# Mutating a minibinder against elongation factor Ts

Target, bacterial elongation factor Ts: MAAATSDDIKRLREETSCGVIDCKKALEEAKGDFNKAKEFLRKRGLEMAAKKSDRAVKEGRVETYIHTGNKIGVLVEVNCETDFVARNEDFCRFSREVAMHIAAMAPENVPALLQQLFVREPGKSIQDLLNELVAKIGENIVVSRFMRFKVGE

Starting minibinder: GEEDFEEKFIDIVEEAAEESGGSETEFFNLAYRKLRKLVEEDEEIKEAIEEEAGDDEVEFMIVLNRIIFEGLRRLAERRSQ

In silico complex, binder last:
């Protein structure tokens, strides 16, 4: 059995936002292979998000982003199950990041948006970030719709 | 400016197109990954892009997206002659 080091556990927690016990188990299951452990956790997050995906989402927020120069503007609706989560700092930050991403990347629709790579972490799609948020918060979360305006379009 | 590096950008777009196997989503993801790596590794290209984008991360992403679309257009022109 390959030993999980405290440095590997700390690094894995930072990269995945998973708890210490889950990170340790993932490293042990991967026999010390960091990238394999990370994939185990990503897959677990996807499975957890799928289990929640049927839950009704009637709360949420409309996030806005106006890019410097006022030539590009975005509105995006991100939904969740409770108003408590709608005010949660992680939820709000995700919503802002999605709005900024839409401004820059001009996805055609929500399915295209979800498949686009997040620029700050090229190994992760927007869908991966959403799944991680769902796993962390424990509620179903959906990017429902968006509008992007660019002057002259 | 970034027009000084147009051939390198077209080469990246062509590589991504070949490696993506016709998938539009995979093409854009690969092109972004390759272009970001080029910017990280080549200081002259980084400076040219930062001259246009400044220190604004969203503007930086807008510039990269434009480079990919322009590269795709020029690759199509090159192949249609």
């Amino acid at each position: 059995m390959a030993a999980a080091t405290s440095d590997d556990i700390k690094r894995l927690r930072e990269e995945t936002s998973c708890g210490v016990i889950d990170c340790k188990k993932a490293l042990e299951e991967a026999k010390g292979d960091f990238n394999k452990a990370k994939e185990f956790l990503r897959k677990r997050g996807l499975e957890m998000a799928a289990k929640k995906s049927d839950r009704a989402v009637k709360e949420g927020r409309v996030e806005t982003y106006i890019h410097t120069g006022n030539k590009i503007g975005v509105l995006v609706e991100v939904n969740c199950e409770t108003d408590f989560v709608a005010r949660n700092e992680d939820f709000c930050r995700f919503s802002r990041e999605v709005a900024m991403h839409i401004a820059a990347m001009a996805p055609e629709n929500v399915p295209a948006l979800l498949q686009q790579l997040f620029v700050r972490e090229p190994g992760k799609s927007i869908q991966d970030l959403l799944n991680e948020l769902v796993a962390k918060i424990g509620e179903n979360i959906v990017v429902s719709r968006f509008m992007r305006f660019k002057v002259g379009e | 400016g970034e027009e000084d590096f147009e051939e390198k950008f077209i080469d990246i777009v062509e590589e991504a197109a070949e490696e993506s196997g016709g998938s539009e989503t995979e093409f854009f993801n690969l092109a972004y990954r390759k272009l970001r790596k080029l910017v990280e590794e080549d200081e002259e290209i980084k400076e040219a892009i930062e001259e246009e984008a400044g220190d604004d991360e969203v503007e930086f992403m807008i510039v990269l997206n434009r480079i990919i679309f322009e590269g795709l257009r020029r690759l199509a022109e090159r192949r249609s002659q």

All structures and binding effects here are predicted by computation, not measured in a laboratory.

## R36L

What happens when R36, in the binder's helix 2, becomes leucine?

Result: Computed binding goes up. The starting design has no reliably modelled position on the target, whereas this variant settles with L36 against the target's P122. A proline ring offers a nonpolar surface, which probably suits leucine better than a long, charged arginine. The variant becomes the incumbent, the best design so far, on which further mutations are made and against which they are judged.

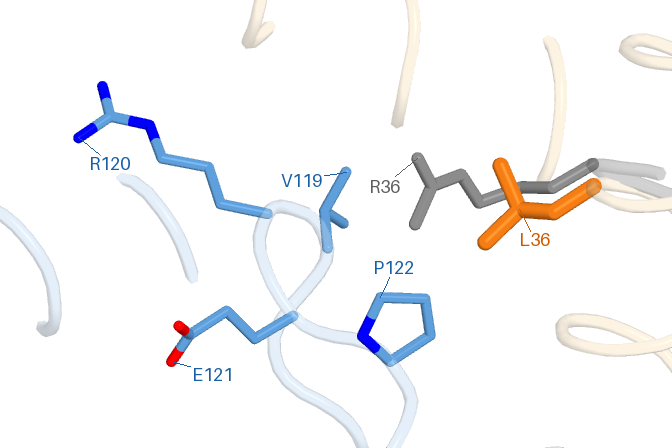
R36L near target V119, R120, E121 and P122, with the old side chain in gray, the new one in orange and target residues in blue. Throughout, dashed lines are the polar contacts of just the one model drawn; only those that persist from model to model count as bonds in the text.

## D56A, M61E and N65D

How does the binder respond to D56A in a loop, with M61E and N65D in helix 4?

Result: The predicted effect is strongly negative, and the incumbent stays. Binder M61 had rested against target A104 and V119, while D56 grazed target H67 and T68, and N65 grazed target A104 and M105. Now no convincing complex forms. Burying carboxylates against a nonpolar patch is a likely cost, though no single mutation can be blamed.

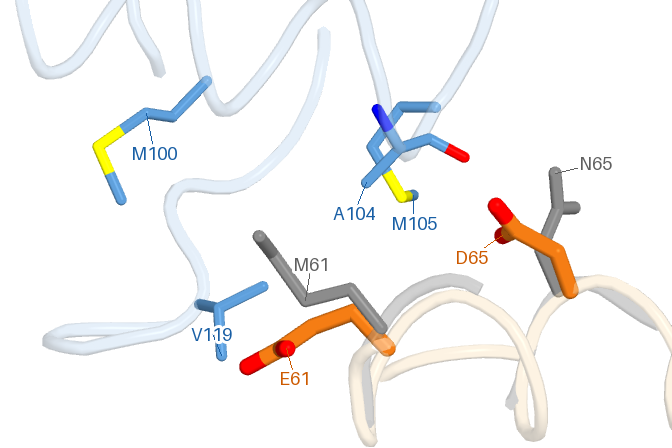
M61E and N65D, laid onto the incumbent's pose, near target M100, A104, M105 and V119.

## M61I

What does isoleucine do in place of the binder's M61?

Result: This variant is expected to be a weaker binder and is dropped. I61 still meets target A104 and V119 and adds M105, but binder Y32 stops packing against target V119, as does binder E57 against target R120. Isoleucine branches close to the backbone and may hold neighboring residues away from their partners.

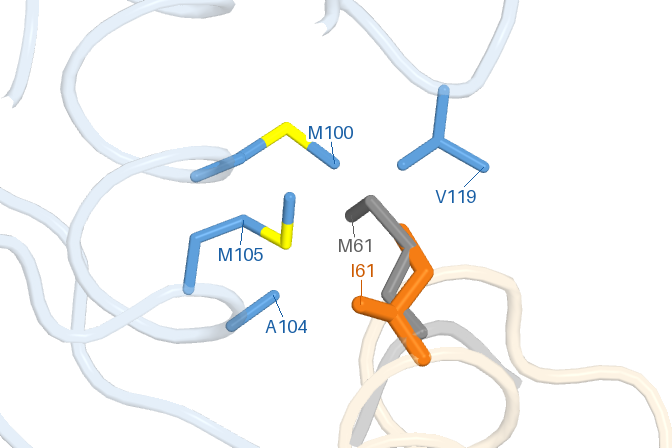
M61I beside target M100, A104, M105 and V119.

## E57N and M61L

What follows from pairing E57N with M61L in the binder's helix 4?

Result: Computed binding goes down, so neither mutation is kept. Binder E57 had formed a salt bridge with target R120, which the shorter, uncharged N57 only brushes. L61 retains methionine's contacts with target A104 and V119, yet binder Y32 again loses its packing on V119. The missing charge, the altered shape or both could be responsible.

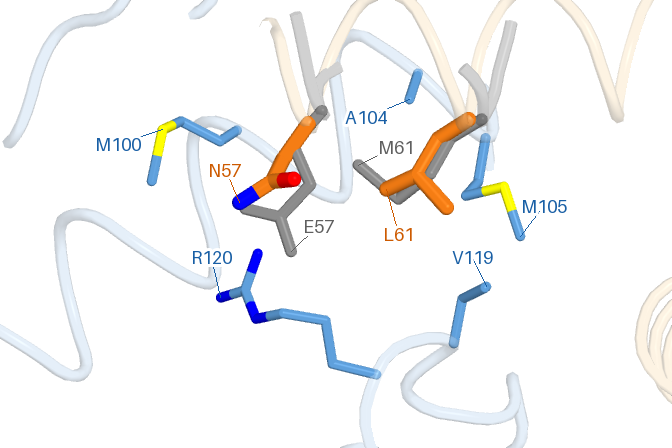
M61L and E57N with target M100, A104, M105, V119 and R120.

## F28Y and M61L

How does M61L fare alongside F28Y in the binder's helix 2?

Result: The pair is predicted to be highly deleterious and is discarded. Binder F28 had no lasting target contact and M61 lay against target A104 and V119, but the variant cannot be placed reliably. M61L came with a smaller loss in the previous variant, which casts suspicion on the tyrosine without isolating it.

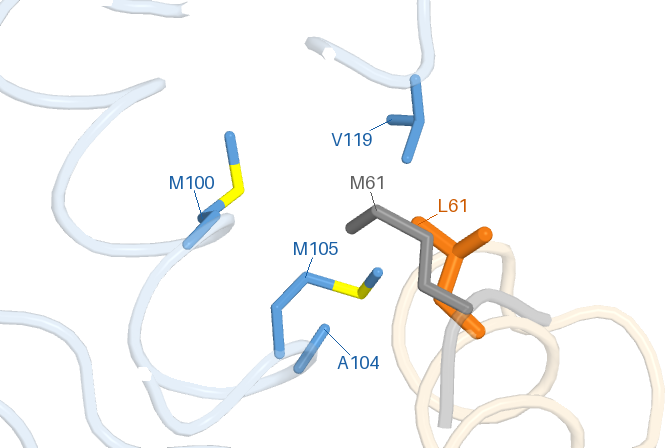
M61L near target M100, A104, M105 and V119.

## Y32R and K46F

What if the binder takes Y32R in helix 2 and K46F in helix 3?

Result: Computed binding falls steeply, and the incumbent stands. No dependable binding mode remains. The ring of binder Y32 had lain against target M105 and V119, while K46 had no regular partner on the target. Putting a charge in place of that ring is the likelier cause, although the mutations are not separated.

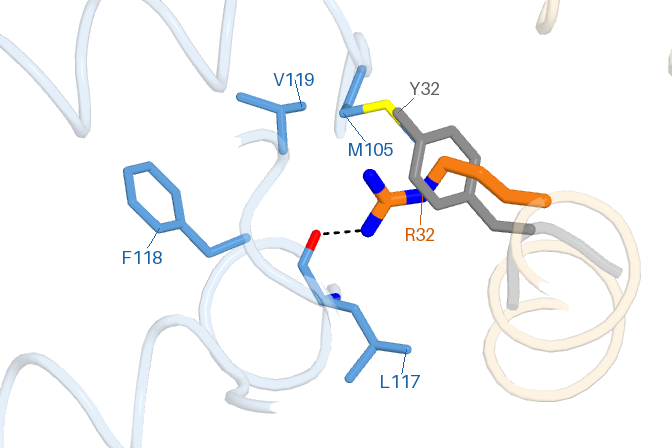
Y32R beside target M105, L117, F118 and V119.

## F28Q and A76K

What is the effect of F28Q in the binder's helix 2 with A76K in helix 4?

Result: Computed binding rises sharply, making this the new incumbent. Where F28 made no lasting contact, Q28 lies against target M105 and hydrogen bonds to its backbone and to target Q116. An amide can donate and accept such bonds, unlike a phenyl ring. Binder position 76 stays out of the interface, so F28Q is the probable, though unproven, contributor.

Nearby, binder T25 gains packing on target Q116, and binder Y32 reaches target P122 and bonds to the backbone of V119. Helix 4 gives up some packing, from E57 on target R120 and from M61 on target A104.

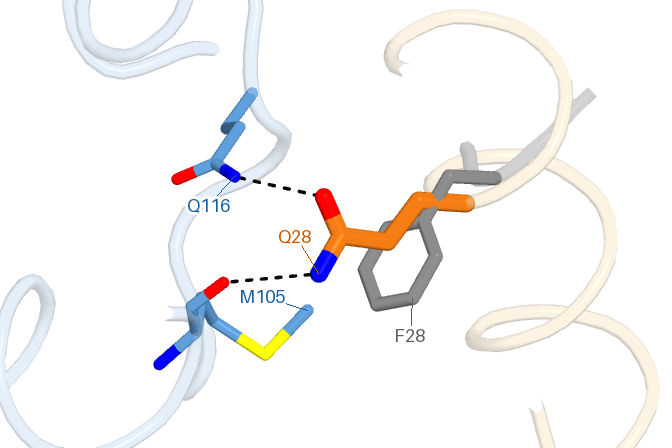
F28Q with target M105 and Q116.

## N29W and D56Q

How do N29W in the binder's helix 2 and D56Q in the loop change matters?

Result: A much weaker binder is expected, and both mutations are dropped. N29 had hydrogen bonded to the target backbone at Q115 and L117 while nestling against Q116 and L117. Binder D56 had bonded to target T68. The variant has no trustworthy pose, plausibly because bulky tryptophan cannot reproduce a small amide's bonds, though D56Q may contribute.

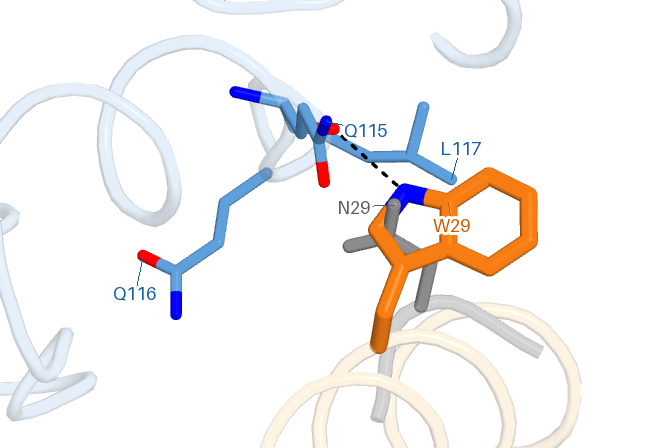
N29W beside target Q115, Q116 and L117.

## E59M

What does methionine do in place of E59 in the binder's helix 4?

Result: The predicted effect is negative, so E59 stays. Its carboxylate hydrogen bonds to target H67, which the nonpolar M59 only skims. Binder D56 also loses its bond to target T68, and binder Y32 its bond to the backbone of target V119 and its contact with P122. Renewed packing by binder E57 on target R120 and binder M61 on target A104 apparently does not compensate.

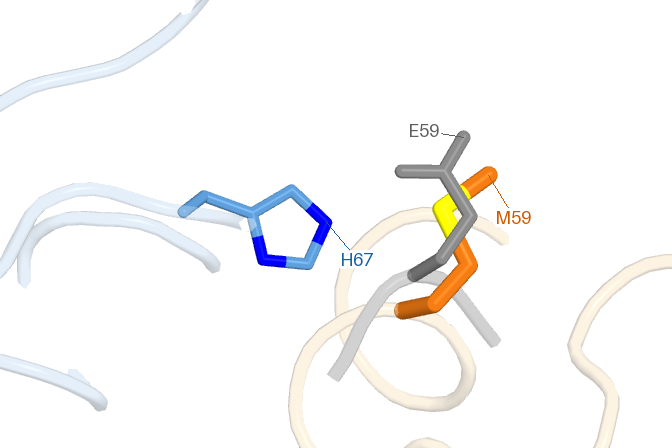
E59M next to target H67.

## T25V, Y32F and M61Y

What comes of combining T25V and Y32F in the binder's helix 2 with M61Y in helix 4?

Result: The combination is predicted to be beneficial and becomes the incumbent. V25 keeps threonine's contacts with target Q115 and Q116 and adds A112. F32 still covers target M105, V119 and P122, though without a hydroxyl it loses the bond to the V119 backbone. Y61 retains target V119 and R120 and reaches M100, while binder E57 packs against R120 again. Broader nonpolar contact may explain the gain, but the credit cannot be divided.

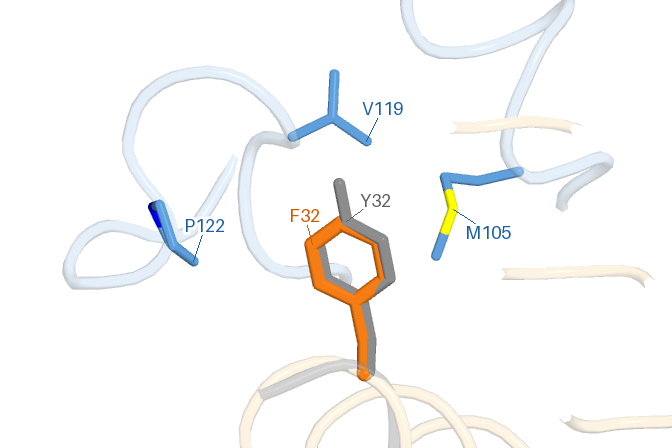
Y32F among target M105, V119 and P122.

## E24P and R66E

How does the binder fare with E24P in helix 2 and R66E in helix 4?

Result: Computed binding is about the same, and the incumbent remains. Neither old residue had a persistent target contact, nor does P24. E66 forms a salt bridge with target K150 and binder N65 bonds to the backbone of target A104, but binder F32 leaves target P122. These changes may offset one another, or the new bonds may be worth little in competition with water.

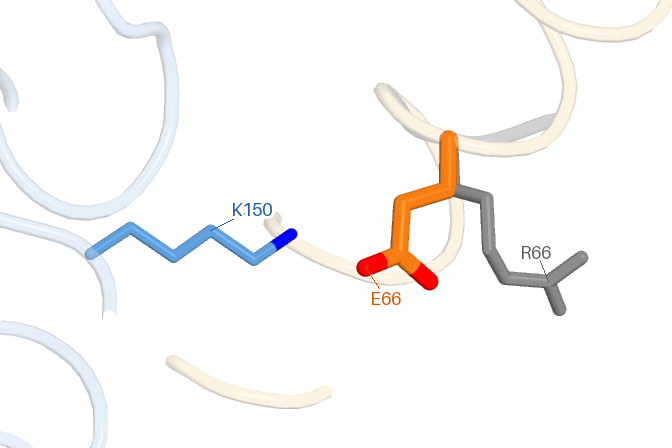
R66E with target K150.

## N29W and N65Y

What if binder N29 in helix 2 becomes tryptophan and N65 in helix 4 becomes tyrosine?

Result: The predicted effect is severely negative, and the variant is set aside. It has no credible docked structure, whereas N29 had bonded to the target backbone at Q115 and L117 and N65 had rested on target M105. Both variants containing N29W fare this way, which implicates tryptophan, although it never appears alone.

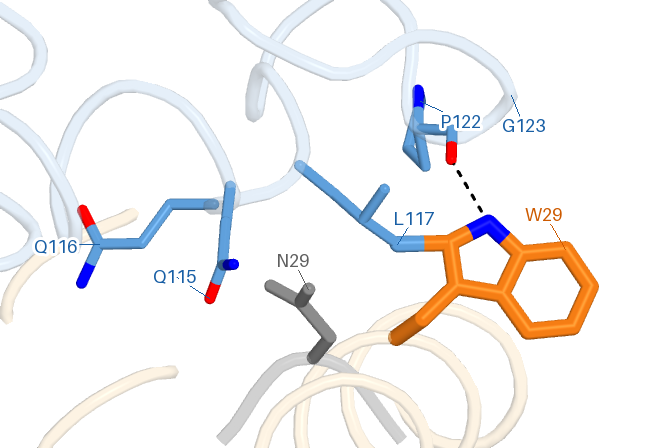
N29W near target Q115, Q116, L117, P122 and G123.

## E3G

What does glycine do in place of E3 in the binder's helix 1?

Result: The mutation is predicted to be neutral and is not adopted. Neither residue engages the target. Binder L36 loses its packing on target P122, with no evident cost in this setting.

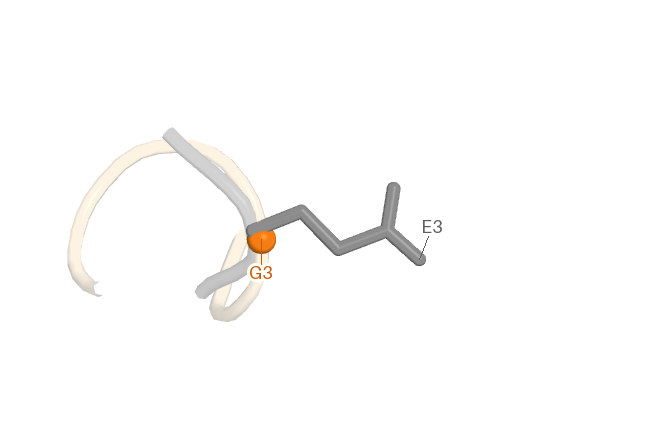
E3G, with no target residue close enough to draw.

## S23D and E24P

What follows from S23D in a binder loop and E24P in the adjoining helix 2?

Result: Computed binding hardly moves, leaving the incumbent in place. Aspartate and proline often suit the start of a helix, but neither position holds a target contact before or after, which may explain the indifference.

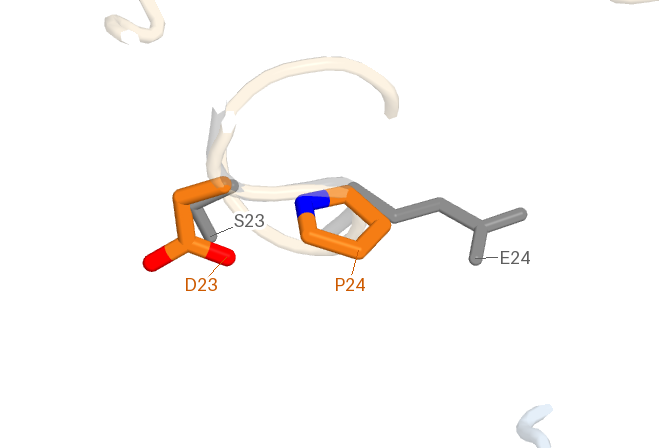
E24P and S23D, with no target residue near enough to show.

## V58L

How does leucine compare with V58 in the binder's helix 4?

Result: The variant is expected to be a weaker binder, so valine stays. L58 keeps valine's contacts with target Y65, H67 and M100 and adds A104. However, binder F32, R33 and E57 lose their packing on target P122, L117 and R120, respectively. The larger side chain may wedge the surfaces apart.

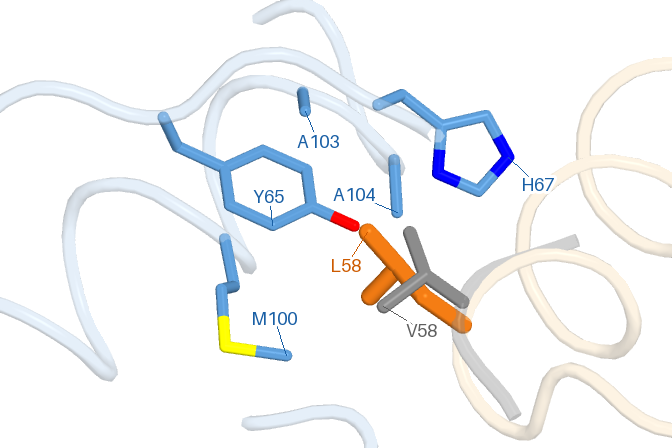
V58L among target Y65, H67, M100, A103 and A104.

## I62P

What happens when I62, in the binder's helix 4, becomes proline?

Result: Computed binding drops sharply, and I62 is retained. Isoleucine had fitted against target H67 and A104, while the variant finds no reliable placement. Proline lacks the backbone hydrogen that helical bonding needs, so it probably distorts the helix as well as removing that packing.

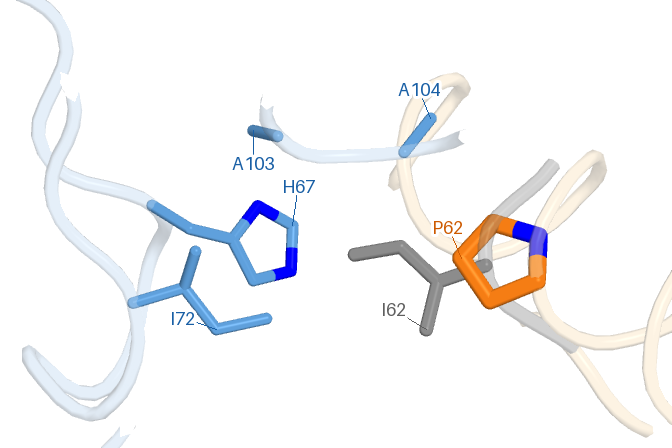
I62P near target H67, I72, A103 and A104.

## I12L and D55G

What is the effect of I12L in the binder's helix 1 with D55G in a loop?

Result: The pair is predicted to be neutral and is not carried forward. Neither position makes sustained contact with the target in either form. Binder E57 and Y61 lose packing on target R120 and M100, respectively, suggesting that these particular contacts are dispensable here.

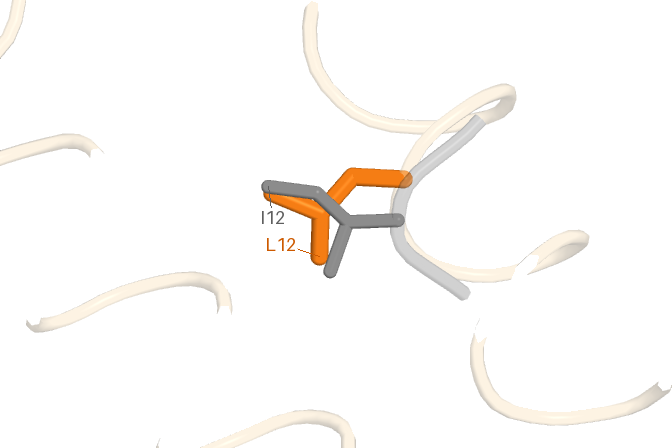
I12L, with no target residue within drawing range.

## F32Y and E59S

What if binder F32 in helix 2 returns to tyrosine while E59 in helix 4 becomes serine?

Result: A binder of similar strength is expected, and the incumbent stays. Y32 keeps the ring's contacts and restores the bond to the backbone of target V119. S59 still hydrogen bonds to target H67, as methionine did not, so that bond may matter more than the charge. Binder N65 gains a bond to the backbone of target A104, while binder E57 loses packing on target R120.

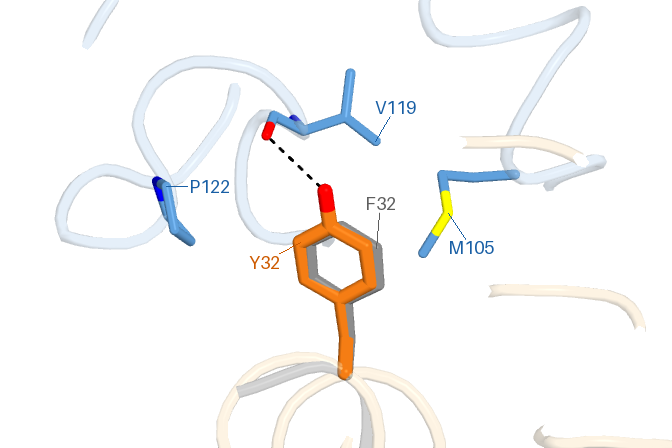
F32Y with target M105, V119 and P122.

## N29L and I62R

How does the binder respond to N29L in helix 2 and I62R in helix 4?

Result: The pair is predicted to be strongly deleterious and is discarded. No well-defined complex emerges. Leucine is close to asparagine in size, but its side chain cannot bond to the target backbone at Q115 and L117. Arginine brings length and charge where I62 met target H67 and A104. Either could account for the loss.

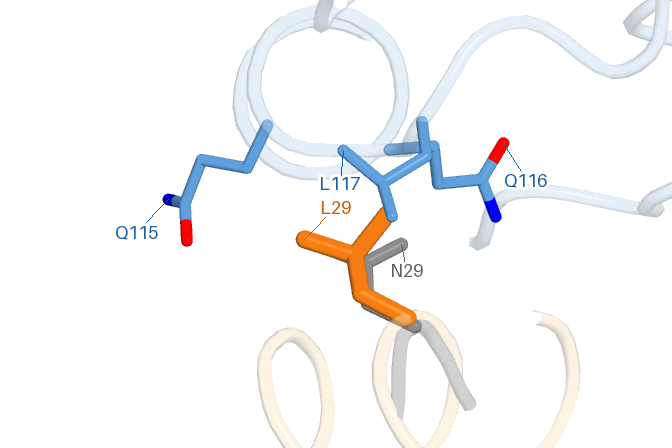
N29L, laid onto the incumbent's pose, beside target Q115, Q116 and L117.

## T25V, F28Q, Y32F, R36L, M61Y and A76K together

The best design overall carries these mutations. It has a confidently modelled interface and is expected to be a much stronger binder than the starting design.

Final sequence: GEEDFEEKFIDIVEEAAEESGGSEVEFQNLAFRKLLKLVEEDEEIKEAIEEEAGDDEVEFYIVLNRIIFEGLRRLKERRSQ

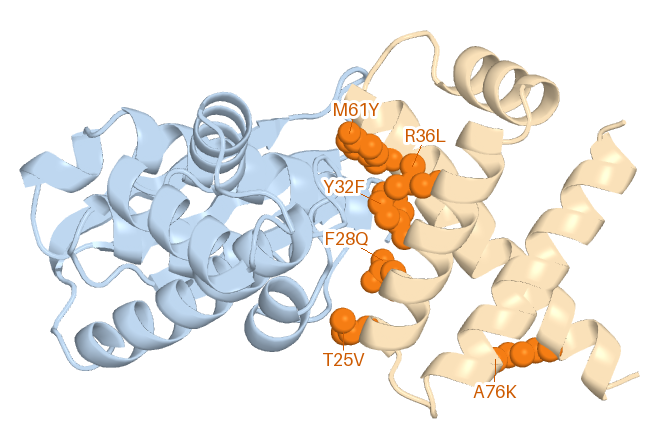
The final complex, with the target in pale blue, the binder in pale orange and side chains that differ from the start as orange spheres.

## What this target wants from a binder

The predictions favor nonpolar packing around target M100, A104, M105, V119 and P122, bordered by hydrogen bonds. On the binder's helix 2, that means amides at Q28 and N29 to bond with the target backbone, phenylalanine or tyrosine at 32, and leucine at 36. V25 extends the packing, and R33 bonds to the backbone of target P122.

On the binder's helix 4, they favor compact valine at 58, isoleucine at 62 and, as part of a combined change, tyrosine at 61, with N65 resting on target M105. Polar residues complete the site: binder D56 pairs with target T68, binder E57 with target R120, and glutamate or serine at binder position 59 with target H67.

The predictions disfavor isoleucine at binder position 61, leucine at 58, methionine at 59 and proline at 62. With less certainty, because the mutations come in combination, they also argue against leucine at 61, tyrosine at 28, replacing N29 or N65, and charges at 32, 61 or 62. They favor an added contact mainly when the rest of the interface stays seated.